User: The target is a TetR-like C-terminal domain-containing protein from Mammaliicoccus lentus, possibly just one domain of it, and the binder is a nanobody.

Target sequence: MEIFSNEVIKKVIIHISENIEFYHAILNLDRTSKIEERITDMILSNINYLIGENNTVYGVPDDYYLRYVSGALMSMVKYWVHDENRVSIEELVQYIVTISTRGPLSILKQLIDSKK

Starting nanobody: QVQLVESGGGSVQAGGSLRLSCAASGSIYPISAMGWYRQAPGKQRELVAAITVRGDTYYADFVKGRFTISRDNAKNTVYLQMNSLKPEDTAVYYCKALDLLDIDYGDFGSYWGQGTQVTVSS

This is the structural model for those sequences.
Amino acid sequence: MEIFSNEVIKKVIIHISENIEFYHAILNLDRTSKIEERITDMILSNINYLIGENNTVYGVPDDYYLRYVSGALMSMVKYWVHDENRVSIEELVQYIVTISTRGPLSILKQLIDSKK
Amino acid sequence: QVQLVESGGGSVQAGGSLRLSCAASGSIYPISAMGWYRQAPGKQRELVAAITVRGDTYYADFVKGRFTISRDNAKNTVYLQMNSLKPEDTAVYYCKALDLLDIDYGDFGSYWGQGTQVTVSS
């Protein structure tokens, strides 16, 4: 089982896509909404389960860790909802999974190191 | 599971007002978001207005300033006050609700009412 449940993320993205005009109206790029919090909770539920009673993840307090992950996730989703040239659901899920599993700075370092 | 019942449609002359209501049953908690779409003959269904459980409101550009959406969370009911009606507003108006039912299973409820006719004569 992956740390991110690809099944739950995909279900959420499909649901948003099926209701795209409604979500375009209610998901605000500049503000957080209660619906946004519920969606974040659904996506992160597996992570919360794995953390369990621990109060840190690799030395990071769990509240900071979860806010980082949820903020990044929802920023990508909100951008996608408002993007005129939306990538496919599969591509979006893959982008989320790639950045989340490998780390944004590690990916950037690999890019720099691969230049010839 | 959630059922939506619209009321308040009918016929009015241009410049008149109507108030639509949509009551949601089958949930003991306030529904996460509710709103209205409309569909004129030969046209695609389009979003008119939406409101969240927190009271944030959103309006389509073509109706902003003439319509007001509101809700009563205790009754799980959403209202659309429609003022300064134009013949172009003639359509079937559909209530829509979104409910996030089960976080652990990724279970979502998206529900439509059966629609209520609004007719605006010149």
């Amino acid at each position: 089982m992956e740390i991110f449940s690809n099944e739950v993320i995909k279900k959420v993205i499909i649901h948003i896509s099926e209701n795209i005009e409604f979500y375009h109206a209610i998901l605000n790029l500049d503000r957080t909404s209660k619906i946004e919090e519920r969606i974040t909770d659904m996506i992160l539920s597996n992570i919360n389960y794995l953390i369990g009673e621990n109060n840190t993840v690799y030395g990071v307090p769990d509240d900071y860790y979860l806010r980082y992950v949820s903020g990044a996730l929802m920023s990508m989703v909100k951008y996608w909802v408002h993007d005129e040239n939306r990538v496919s659901i599969e591509e979006l899920v893959q982008y989320i999974v790639t950045i989340s599993t490998r780390g944004p700075l590690s990916i950037l370092k690999q890019l720099i190191d691969s230049k010839k | 599971q959630v059922q939506l019942v619209e009321s308040g449609g009918g016929s009015v002359q241009a410049g008149g007002s109507l108030r639509l209501s949509c009551a949601a049953s089958g949930s003991i908690y306030p529904i996460s978001a509710m709103g209205w779409y409309r569909q004129a003959p030969g046209k695609q269904r389009e979003l008119v207005a939406a409101i969240t459980v927190r009271g944030d409101t959103y309006y389509a550009d073509f109706v902003k300033g003439r319509f007001t959406i509101s809700r009563d969370n205790a009754k799980n009911t959403v209202y659309l006050q429609m003022n300064s009606l134009k013949p172009e507003d003639t359509a079937v108006y559909y209530c829509k609700a979104l409910d996030l039912l089960d976080i652990d299973y990724g279970d979502f409820g998206s529900y439509w009412g059966q629609g209520t006719q609004v007719t605006v004569s010149s």

What is the site like?

Model: It is mostly helical, with hydrophobic target residues F22, I26, I35 and M42 and polar ones including H15, N19, K34 and R38. Numbering is sequential along each chain, without an antibody scheme. All structures and binding changes here are computed predictions, not observations.

User: What does R54D do in the binder's CDR2?

Model: R54 starts out hydrogen-bonded to the backbone of target T32. Predicted affinity rises sharply, and this variant becomes the baseline. D54 bonds to the backbone of target K34 instead and rests against that lysine. An acid probably suits this lysine- and arginine-rich stretch better than another positive charge.

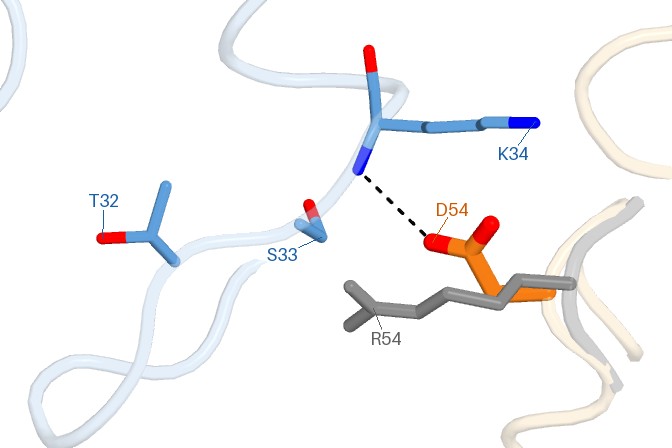
R54D beside target T32, S33 and K34, with the old side chain gray, the new one orange and target residues blue. The close-ups each come from a single predicted structure, whose polar contacts are dashed; the description keeps to bonds found in a majority of the models.

User: What about P30S in CDR1 with S110D in CDR3?

Model: P30 has no stable contact, while S110 hydrogen-bonds to target N19. The pair is predicted to be deleterious and is dropped. S30 only grazes target R38, D110 loses the N19 bond, and binder L100 leaves target H15. Either mutation could be responsible.

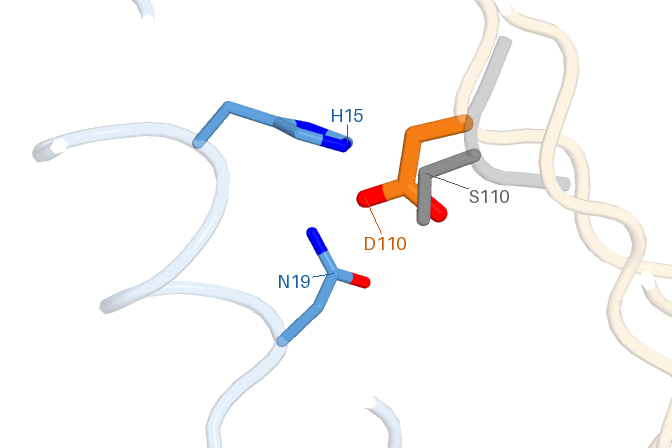
S110D with target H15 and N19.

User: And K96Q, at the base of CDR3?

Model: K96 hydrogen-bonds to target N19 and lies against F22. Predicted affinity falls. Glutamine keeps the bond but loses F22, as do binder framework residues Y37 and L47. Lysine's long aliphatic stem may help organize the packing around that ring.

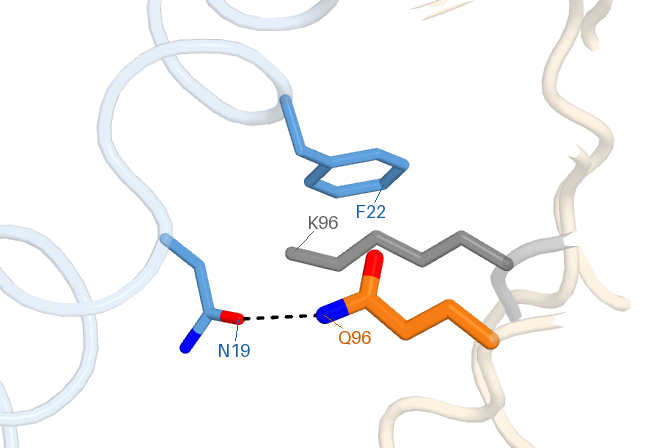
K96Q with target N19 and F22.

User: How does S32E in CDR1 fare with L100I in CDR3?

Model: Binder S32 brushes target I35, and L100 sits against target H15, R38 and M42. Together the mutations are predicted to be neutral, so the baseline stands. E32 packs against I35 and forms a salt bridge with R38, and binder D107 gains one with target K11. However, I100 loses H15 and binder T52 loses I35, so gains and losses may cancel.

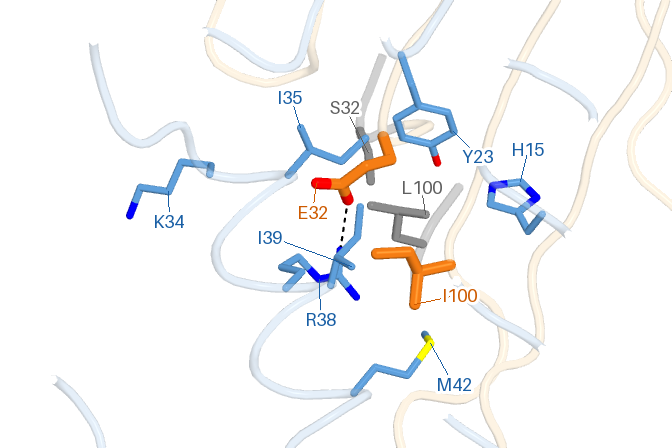
L100I and S32E with target residues including H15, I35, R38 and M42.

User: What if P30D is paired with K96S?

Model: P30 makes no lasting contact, whereas K96 engages target N19 and F22. This variant lowers predicted affinity. D30 forms a salt bridge with target R38, but S96 reaches neither partner, and binder Y37 again loses F22. Given K96Q, removing the lysine is the likelier cause, though the pair cannot prove it.

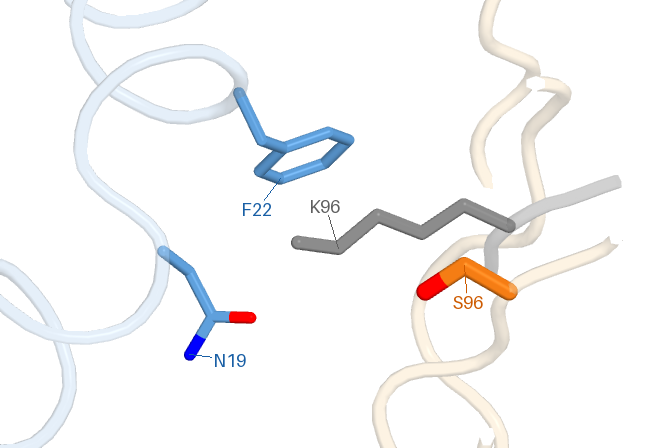
K96S with target N19 and F22.

User: What happens with S110T?

Model: The binder's serine hydrogen-bonds to target N19. Predicted affinity hardly moves. Threonine only skims H15 and N19, which suggests that this particular bond is dispensable.

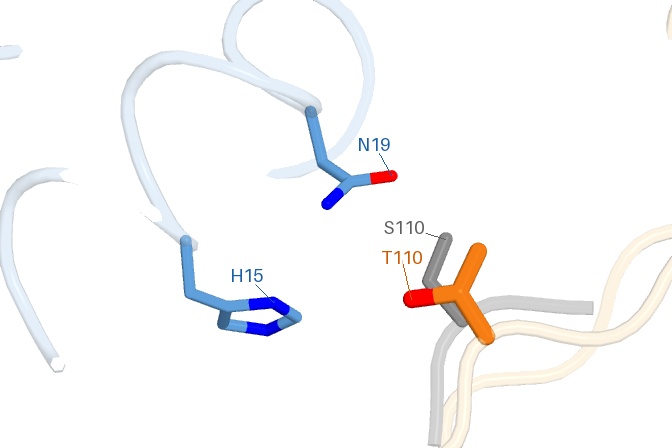
S110T with target H15 and N19.

User: And G106S in CDR3?

Model: G106 has no consistent partner on the target. The mutation is predicted to be neutral. Serine just reaches target K11, while binder I103 slips off target M42. This position seems peripheral enough to accept a small side chain.

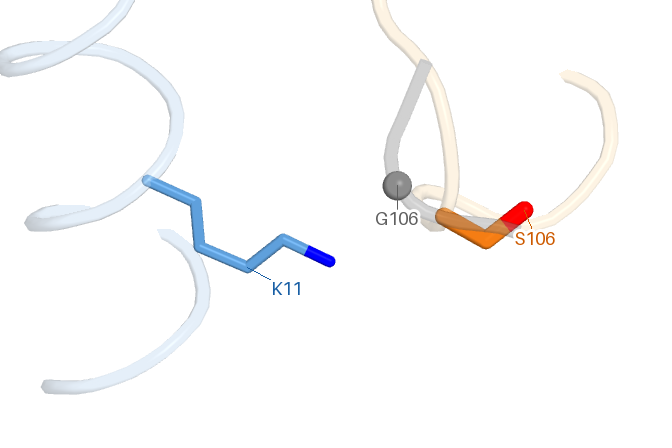
G106S with target K11.

User: What does L98I do in CDR3?

Model: L98 nestles against target N19, F22 and Y23. Predicted affinity holds steady, and leucine stays. Isoleucine keeps those contacts and adds H15, so a similarly sized aliphatic residue apparently does the same job.

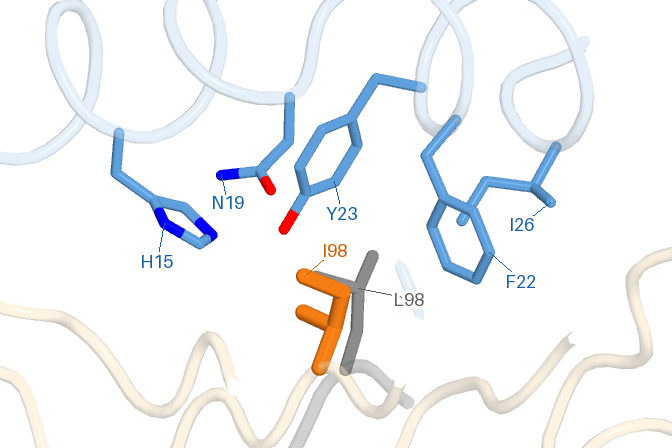
L98I with target H15, N19, F22, Y23 and I26.

User: How about Y105R with F108P, both in CDR3?

Model: Y105 has no regular contact, and F108 leans on target H15 and M42. The pair is predicted to be beneficial and joins R54D in the baseline. R105 makes no stable contact either, and P108 only grazes H15. Elsewhere, binder P30 gains a backbone hydrogen bond to target R38 and binder S32 settles against I35 and R38, while binder T52 and V53 loosen their hold. A reshaped CDR3 may shift the pose, but neither mutation can be credited alone.

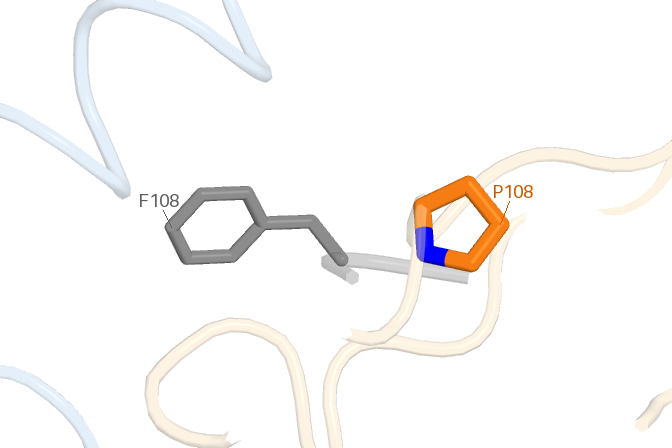
F108P, with the old binder laid onto the new pose and no target residue close enough to draw.

User: What about L98I with I103L in CDR3?

Model: L98 contacts target N19, F22 and Y23, and I103 contacts target K11 and H15. The result is predicted to be neutral, leaving the baseline unchanged. I98 adds H15, L103 trades K11 for V12 and M42, and binder D104 leaves target V8. This looks like an even exchange of hydrophobic contacts.

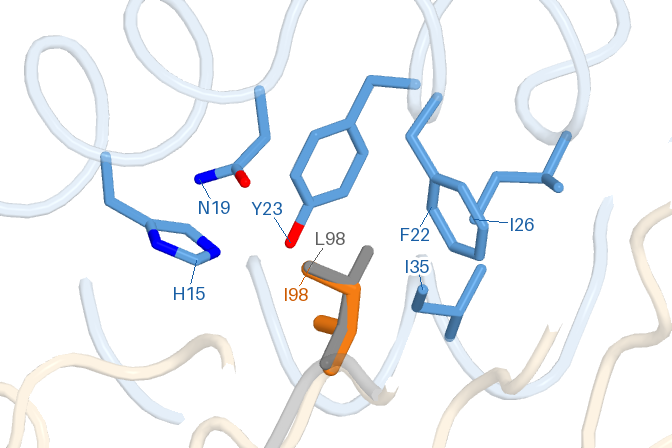
L98I with target residues including H15, N19, F22 and Y23.

User: And A33S in the binder's CDR1?

Model: A33 rests on target F22. Predicted affinity falls, so alanine stays. Serine still touches the ring, but binder P30 loses its bond to target R38 and binder D104 loses target V8. A hydroxyl may be costly to bury in this hydrophobic spot.

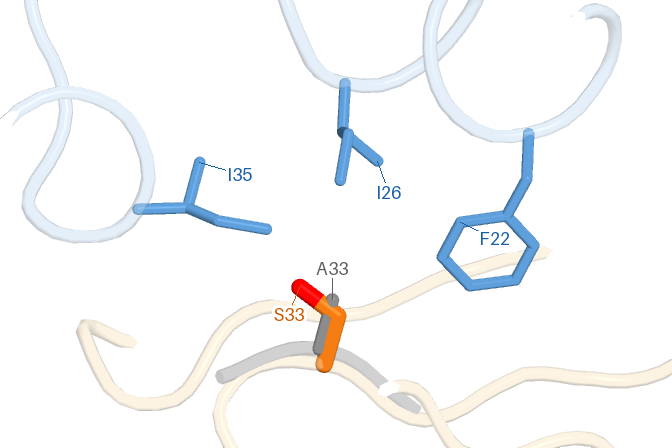
A33S with target F22, I26 and I35.

User: What if L98I comes with L101E, also in CDR3?

Model: L98 lies against target N19, F22 and Y23, while L101 scarcely reaches target M42. There is no clear change in predicted affinity. I98 again adds H15, and E101 forms a salt bridge with target R38, but binder P30 and S32 lose their bonds to that arginine. R38 may simply be swapping partners.

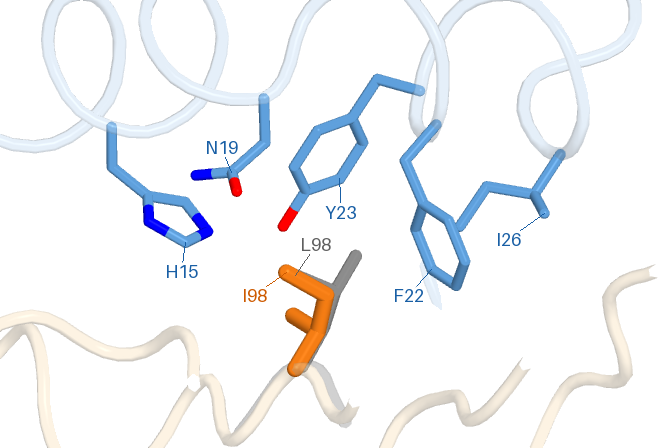
L98I with target H15, N19, F22, Y23 and I26.

User: What does D56T do in CDR2?

Model: D56 forms a salt bridge with target R31. The mutation is predicted to be neutral. Threonine only brushes target R31 and S33, so the bridge probably contributes little, as is common for solvent-exposed charge pairs.

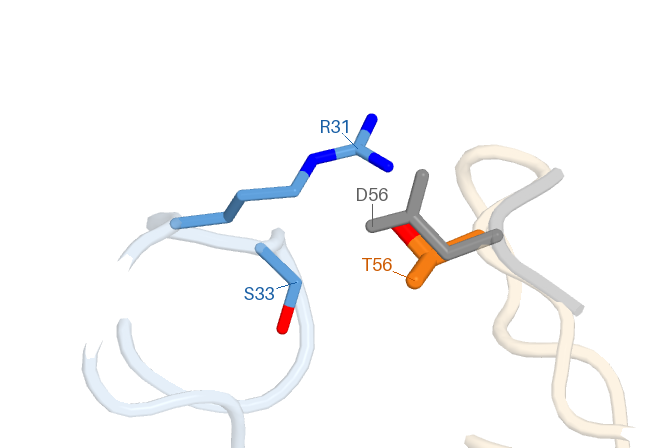
D56T with target R31 and S33.

User: And D104Q in CDR3?

Model: D104 touches target V8, and its backbone hydrogen-bonds to target K11. Predicted affinity stays about level. Glutamine contacts target M42 instead, suggesting that this part of the loop has alternative resting places.

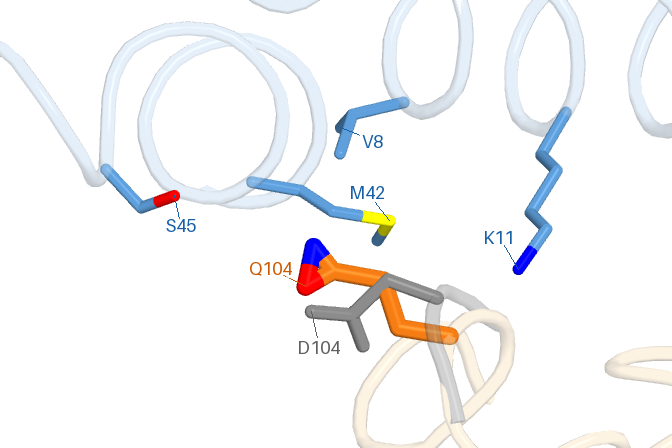
D104Q with target V8, K11, M42 and S45.

User: How does G35Y in CDR1 fare with L98F?

Model: Binder G35 makes glancing contact with target F22, and L98 meets N19, F22 and Y23. The combination is predicted to be deleterious. Y35 hydrogen-bonds to N19 and presses on F22, while F98 adds target H15 and I35. Yet binder P30 and S32 lose their bonds to target R38. Two added rings may crowd the centre and displace CDR1, though their effects cannot be separated.

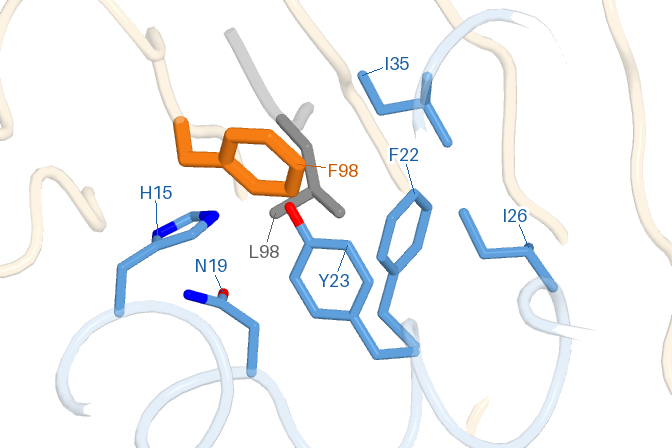
L98F with target residues including H15, F22, Y23 and I35.

User: What about P30I with V53A in CDR2?

Model: The P30 backbone hydrogen-bonds to target R38, and V53 lightly touches target K34 and R38. Predicted affinity is essentially unchanged, so neither mutation is kept. Neither new residue holds a contact, which implies that the P30 bond is not essential and cannot alone explain the A33S or G35Y/L98F results.

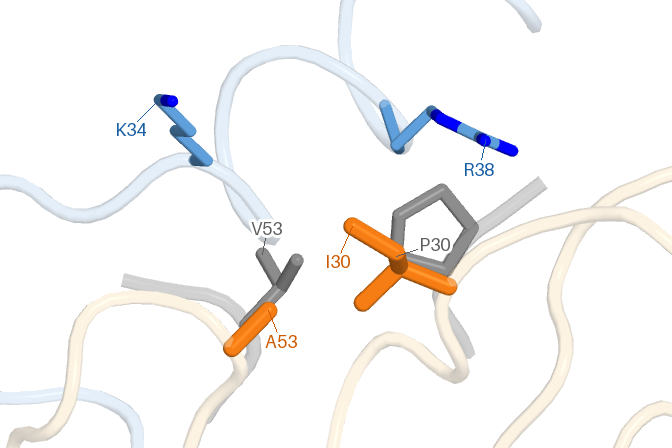
P30I and V53A with target K34 and R38.

User: Which design comes out best?

Model: The baseline carrying R54D, Y105R and F108P. Its predicted affinity is far above the starting design's, although the modelled interface is only moderately confident.

Its sequence is: QVQLVESGGGSVQAGGSLRLSCAASGSIYPISAMGWYRQAPGKQRELVAAITVDGDTYYADFVKGRFTISRDNAKNTVYLQMNSLKPEDTAVYYCKALDLLDIDRGDPGSYWGQGTQVTVSS

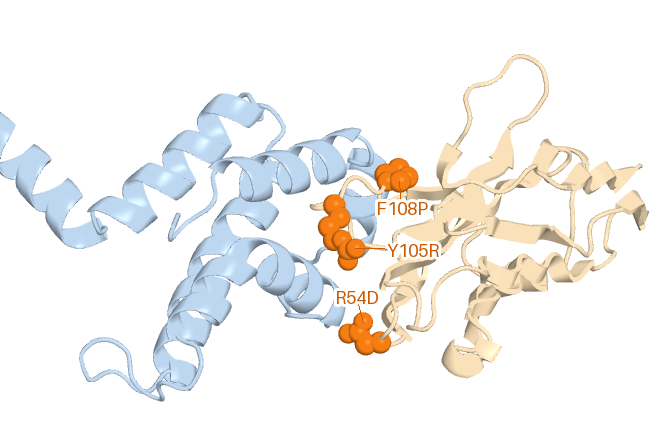
The whole final complex, with the target pale blue, the binder pale orange and side chains that differ from the start as orange spheres.

User: So what does this target want from a binder?

Model: The predictions favor close, mostly nonpolar packing around target F22, supplied by binder A33, Y37, L47, A50, K96 and L98. They favor alanine over serine at 33, leucine or isoleucine at 98, and lysine at 96, where it reaches both N19 and F22. Near target K34, aspartate at binder 54 gives the largest predicted gain. In CDR3, R105 and P108 are favored as a pair, with aliphatic residues at 100 and 103 covering the target's H15 region.

Binder positions 56, 104 and 106 look tolerant, and variants adding salt bridges to target R38 bring no net predicted gain. The predictions argue against shortening K96, adding a hydroxyl at 33, combining P30S with S110D, or placing aromatic rings at both 35 and 98.